# Mutating a nanobody against a Glaesserella replication modulator

The target is the negative modulator of initiation of replication from Glaesserella parasuis serovar 5.

Target sequence: MKTIEVDDELYHYIASRTQAIGESASDILRRLLRLPASPQPFVLVQENMINELKDLAKLPKQKKQLHQQDKVIKQVEFVLASSLFNNETKGVNRFLYLLSALYKADPESFSHATENVQGSERIYFARDEQTILATGSSVKAKQIPESPFWVITNNNTERKGIILCALMNAMELPEELVARIKAQFN

Starting nanobody, numbered sequentially: QLQLVESGGGLVQAGGSMRLSCAASGFRSFAYMGWHRQAPGKQRELVAKIGYRTAEYDDSVKGRFTISRDNTKNTVYLQMNSLKVEDTAVYYCAAIRFTAEGELTYWGQGTQVTVSS

This is the structural model for those sequences.
Amino acid sequence: MKTIEVDDELYHYIASRTQAIGESASDILRRLLRLPASPQPFVLVQENMINELKDLAKLPKQKKQLHQQDKVIKQVEFVLASSLFNNETKGVNRFLYLLSALYKADPESFSHATENVQGSERIYFARDEQTILATGSSVKAKQIPESPFWVITNNNTERKGIILCALMNAMELPEELVARIKAQFN
Amino acid sequence: QLQLVESGGGLVQAGGSMRLSCAASGFRSFAYMGWHRQAPGKQRELVAKIGYRTAEYDDSVKGRFTISRDNTKNTVYLQMNSLKVEDTAVYYCAAIRFTAEGELTYWGQGTQVTVSS
Repeated sequence: MKTIEVDDELYHYIASRTQAIGESASDILRRLLRLPASPQPFVLVQENMINELKDLAKLPKQKKQLHQQDKVIKQVEFVLASSLFNNETKGVNRFLYLLSALYKADPESFSHATENVQGSERIYFARDEQTILATGSSVKAKQIPESPFWVITNNNTERKGIILCALMNAMELPEELVARIKAQFN
Repeated sequence: QLQLVESGGGLVQAGGSMRLSCAASGFRSFAYMGWHRQAPGKQRELVAKIGYRTAEYDDSVKGRFTISRDNTKNTVYLQMNSLKVEDTAVYYCAAIRFTAEGELTYWGQGTQVTVSS
């Protein structure tokens, strides 16, 4: 709050323009000078930012889940376009790259899907190697990079593609994306 | 042994509400659970299904029916509001697994829903 000196005539004129009890000199002057009642630009910017944060916090769980799925789709598309993936000649490494991306993008959906995607006689996914190895004498497993999960790897490239697509279907990913992944494992 | 047990069907007046439940046992987890229905002389059709994160509805029930699931109980629910005579059918619970051998769908025995005018 600032003060200004005014002469007696101007003081009495300003005071005579009071229109409401408790009205400040600032309110009177803003009215006389045809200025906005308050400096709104700074308040509006701050309120918009605060309202955006409040709106995000109020988003339904379903909309947050759809946003998470878009992240998974974009991450898979990023891997498919990457030189690391496209220059990789070994099917098992391509398989592991995609599984790692799926896990990192949505660990909860991935974890749920691993419980769903299992064979009739074999365990395809587990949180430790020995659980997978215990299903047979010639079973092989590898840890999915940057995840707590292990996956069965003693199968051909076509079978790896089928397992990956079953996992992606259990993660509720679009059929078009699943088909694109299947095509990578011929 | 895997079993799907429906409950909650019966007779209701048009404009009324009804809630169906289906409990699954004999398996840890399903990718999808849902409801199909079959009216007399018609083919079985999807009503609603729910995965881990998303729900899908037939256009004829959008806004009136709500599907939900409780994964800790392996139970799926269908809340049916503003019921119409056209909703009269046998409602079947379904549960879906994805395996490396293919997609497996499991069905309940069905529960009758009759909507009277």

Every structure and binding outcome here comes from computation, with no experiment behind it.

## CDR3 and its CDR1 neighbours

The first mutant, F98K+A100M, leaves predicted binding about the same. In the binder's CDR3, F98 lies against target helix residues A166, N169 and A170, whereas lysine only grazes target N116. M100 keeps alanine's contact with target Y124, reaches I162, I163 and A166, and forms a backbone hydrogen bond with Q118. Its extra hydrophobic contact may offset the lost ring. The starting design remains the template.

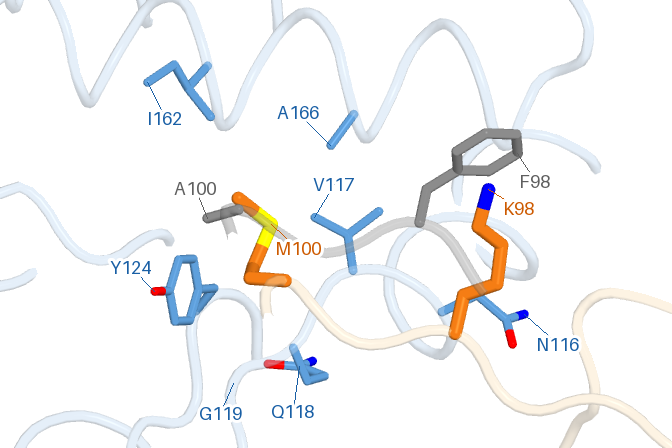
F98K+A100M near target N116, Y124, I162 and A166, with old side chains gray, new ones orange and target residues blue. Dashes in these pictures mark polar contacts in a single prediction; only those that persist from model to model count as bonds in the text.

F30Q+E101V also makes little difference to the calculation and is not kept. Binder position 30, in CDR1, only skims the target either way. Valine gives up E101's salt bridge to target R159, while binder R28 picks up target E115 and F125, possibly compensating.

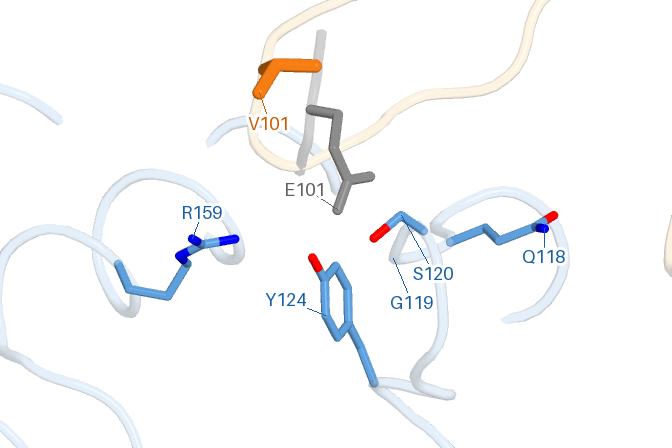
E101V beside target S120, Y124 and R159.

## CDR2 and the helix around target A166

With R53N+R97N, the modelled interaction gets far weaker, and no reliable pose emerges. In the template, CDR2's R53 forms salt bridges with target D106 and E108, touches Q65 and makes a backbone hydrogen bond to E172. Binder R97 merely brushes target N116 and Q118. Removing a long cation from the acidic patch is the likelier cause, but neither mutation is tested alone.

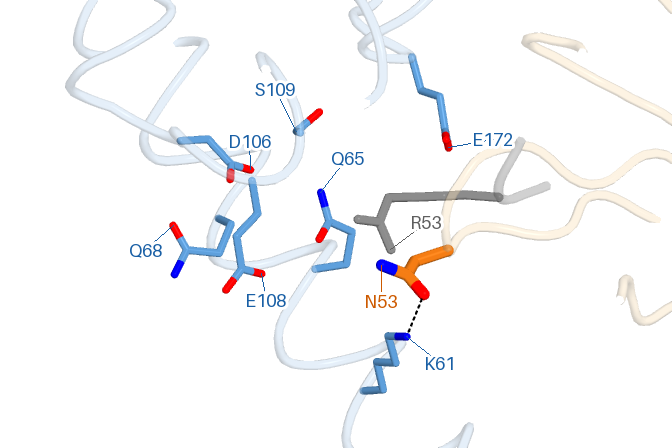
R53N among target Q65, D106, E108 and E172.

A55T+F98Y is predicted to improve binding and becomes the template. Y98 covers the same target residues as phenylalanine, and binder position 55 has no persistent contact before or after. Its neighbour T54 does settle against target E172, but these contacts do not reveal which mutation helps.

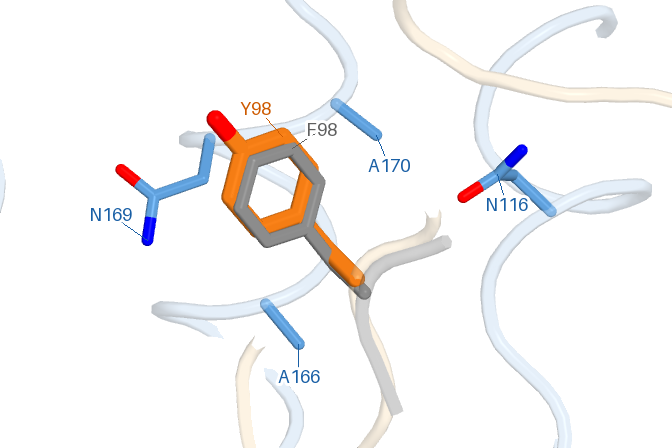
F98Y against target A166, N169 and A170.

The calculation disfavors A31P+T54S. Proline loses alanine's contact with target A170. Serine preserves the hydrogen bonds to target E172 but not the packing, consistent with its missing methyl group. The pose shifts, costing binder R53 its bridge to target E108 and binder Y98 its hold on target A166 and A170.

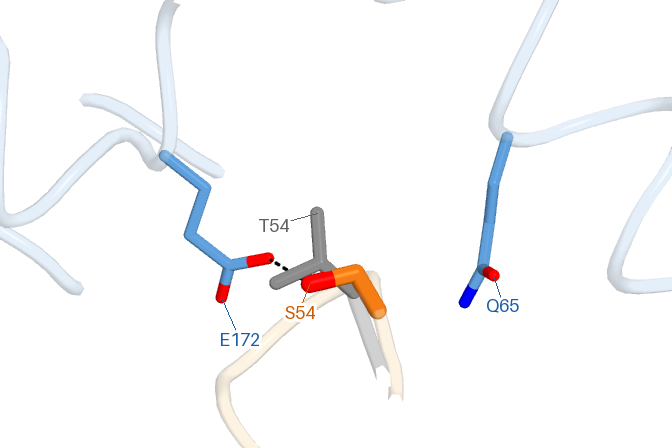
T54S near target Q65 and E172, with the old binder overlaid on the new pose.

Y52R+Y98F makes the modelled interaction stronger. Where binder Y52 simply rests against target E108, arginine forms a salt bridge, while retaining the H112 contact and the backbone bond to E172. A cation plausibly suits this acidic surface. F98 keeps its helix contacts, and nearby binder A100 and E101 gain hydrogen bonds to the backbone of target V117 and S120, respectively. The template is now the starting design plus Y52R+A55T.

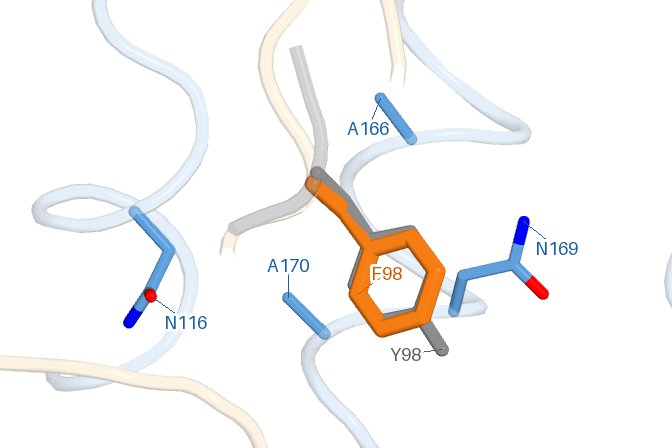
Y98F beside target N116, A166, N169 and A170.

## The interface rim and target E172

L104Y is predicted to impair binding. Neither side chain makes lasting contact with the target, yet binder A31 and R97 lose hydrogen bonds to target N116, and binder R53 leaves target Q65. The larger ring may disturb CDR3 indirectly, though the contacts do not show how.

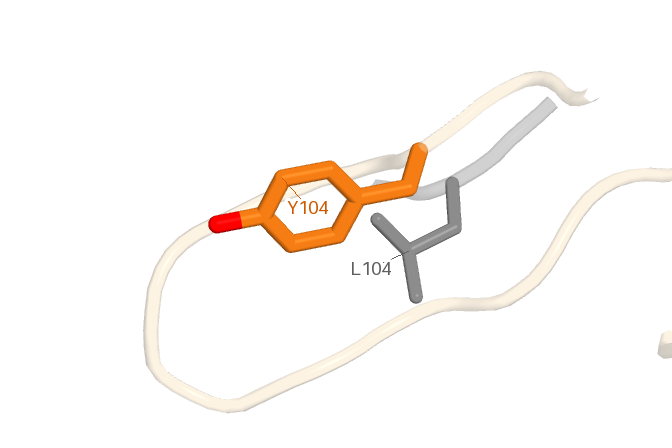
L104Y, with no target residue close enough to draw.

For F30I+T54S, the modelled interaction weakens. I30 gains a backbone hydrogen bond to target N116 and S54 still bonds to target E172, but the pose moves and binder R97 loses its bonds to the backbone of target N116 and Q118. Both mutants containing T54S shift and fare worse, which hints that the methyl group matters without isolating it.

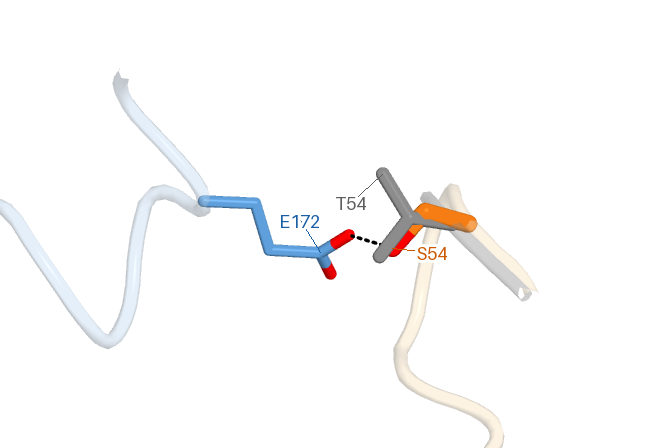
T54S at target E172, with the old binder superimposed on the new pose.

Y32K+E101L is strongly disfavored by the calculation, which finds no trustworthy placement for the binder. In the template, Y32 leans on target E172, while E101 touches target G119 and hydrogen bonds to S120 and Y124. Leucine's side chain cannot make those bonds. Valine is tolerated there in the starting design, however, so either E101 matters more with its new partners or losing the Y32 ring contributes.

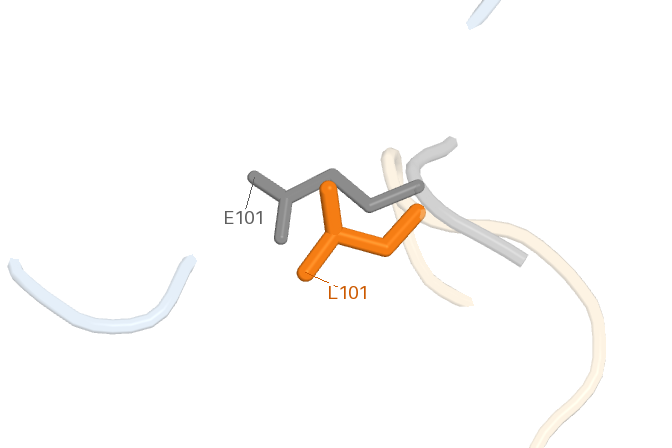
E101L, with the old binder overlaid on the new pose and no target residue near enough to draw.

## CDR3 between the target helix and loop

F98S+A100V makes the modelled interaction much weaker. Serine hardly reaches the helix that F98 covers. V100 keeps the backbone bond to target V117 and adds nonpolar contact with V117 and I163, but binder R52 loses its bridge to target E108, and binder E101 approaches the like-charged target E121. Compared with the neutral F98K+A100M, valine may be too short to cover target A166 as methionine does, although the templates differ too.

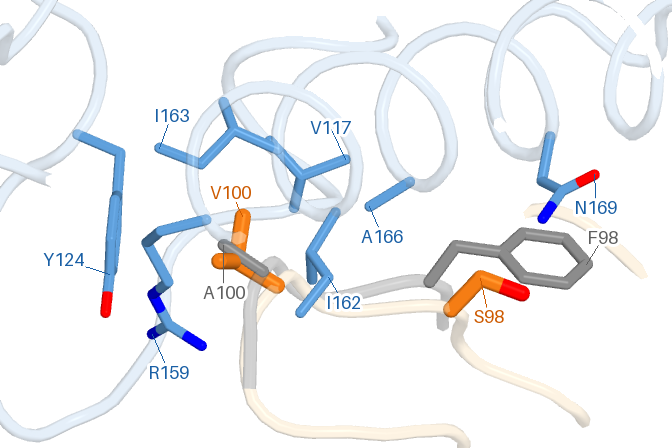
F98S+A100V among target V117, Y124, I163, A166 and N169.

On its own, F98Y is predicted to impair binding, so F98 stays. The ring meets the same helix residues, but binder A100 and E101 lose their bonds to the backbone of target V117 and S120. The hydroxyl may nudge CDR3 away from that loop. Phenylalanine is thus preferred alongside R52, and the earlier gain from A55T+F98Y need not come from tyrosine.

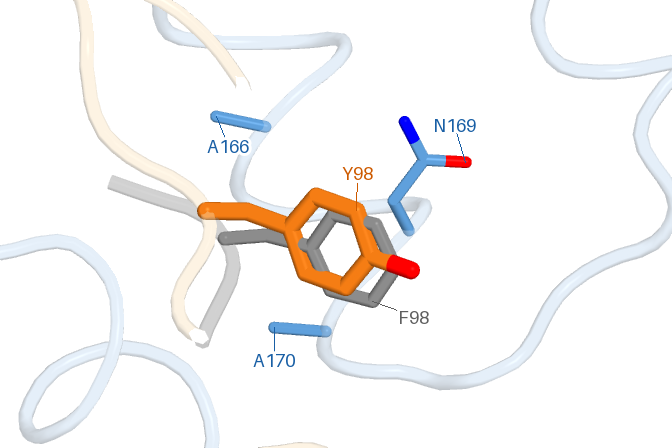
F98Y facing target A166, N169 and A170.

## CDR1 and target N116

R28P is disfavored by the calculation. This binder position has no stable target contact in either form, yet across the interface CDR3 loses contacts with target N116, V117 and G119. Proline's restricted backbone might reshape CDR1, but no direct contact explains the result.

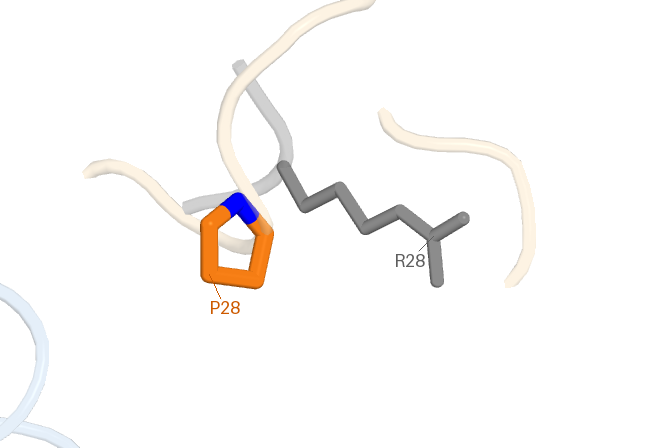
R28P, with no target residue within drawing range.

With A31N, the modelled interaction gets stronger, and the mutation joins the template. Alanine offers a backbone hydrogen bond to target N116, whereas asparagine fits against both N116 and A170. Its longer polar side chain appears to span the gap between these helical residues. CDR3 adjusts too: A100 trades its backbone bond with target V117 for one with Q118, and binder R97 gives up its bonds to the target backbone.

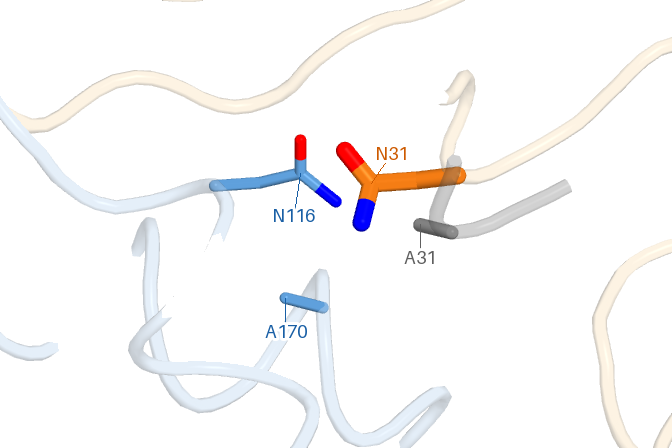
A31N between target N116 and A170.

## Target E108 and the loop around Q118

R52H+E101Y is predicted to impair binding severely. Histidine keeps the contacts with target H112 and E172 but, being shorter and mostly neutral, lacks the E108 salt bridge. Y101 reaches target R159 and Y124 while forfeiting glutamate's hydrogen bonds to S120. Either loss could be responsible, and binder N31 also slips off target A170.

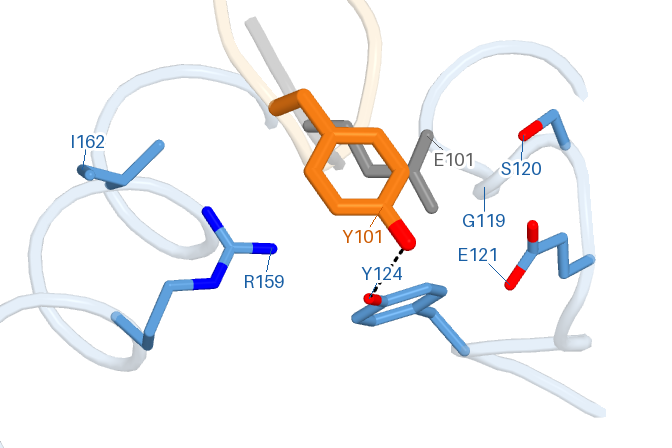
E101Y near target G119, S120, Y124 and R159.

R97Y leaves the modelled interaction essentially unchanged and is not carried forward. Tyrosine sits against target N116, which arginine only grazes, but CDR1's contacts with that residue rearrange and binder R52 loses its bridge to target E108. The gains and losses seem to cancel.

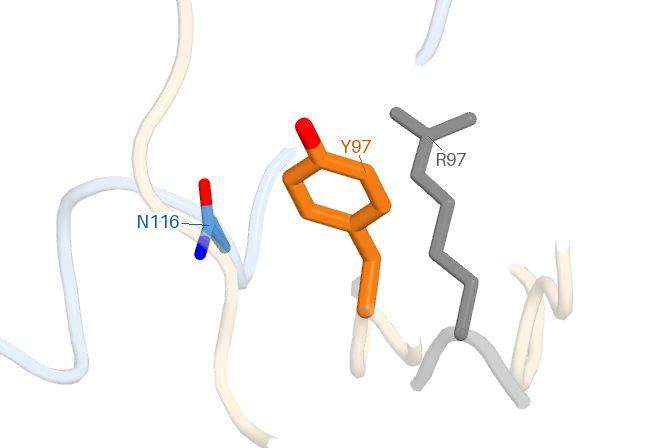
R97Y next to target N116.

The calculation heavily disfavors T99R+A100R and yields no dependable pose. Template T99 barely reaches the target, while A100 nestles against target V117, Q118 and Y124. The arginines probably crowd this site and may be repelled by target R159. Since methionine is tolerated at binder position 100 in the first mutant, size there may not be the whole explanation.

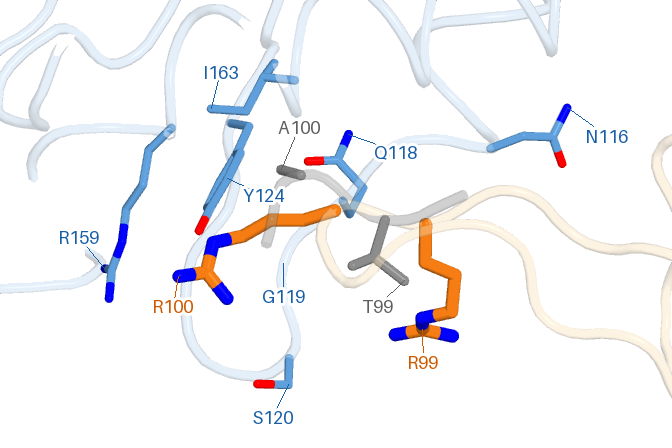
T99R+A100R with target N116, Q118, Y124 and R159.

## What this target wants from a binder

The best design carries A31N+Y52R+A55T and is predicted to bind far better than the starting nanobody, with a confidently modelled interface.

Final sequence: QLQLVESGGGLVQAGGSMRLSCAASGFRSFNYMGWHRQAPGKQRELVAKIGRRTTEYDDSVKGRFTISRDNTKNTVYLQMNSLKVEDTAVYYCAAIRFTAEGELTYWGQGTQVTVSS

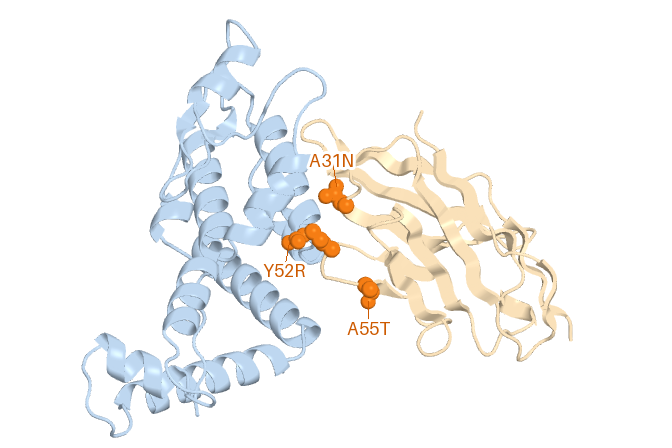
The final complex, with the target pale blue, the binder pale orange and the side chains of A31N+Y52R+A55T as orange spheres.

In CDR2, the predictions favor long cations at binder positions 52 and 53, facing target E108 and D106, with T54 hydrogen bonding to target E172. In CDR1, they favor asparagine at 31, touching target N116 and A170, with the Y32 ring retained against target E172. In CDR3, they favor phenylalanine at 98 on the A166 helix, a compact A100 pairing with the target loop's backbone, and a hydrogen bond acceptor, E101, at target S120. Binder T55 is retained, but its own contribution is unknown.

The calculations argue against R28P, L104Y and, alongside R52, F98Y. With less certainty, because these come from paired mutations, they also discourage removing the CDR2 arginines, placing serine at 54 or 98, putting leucine or tyrosine at 101, and adding arginines at 99 and 100.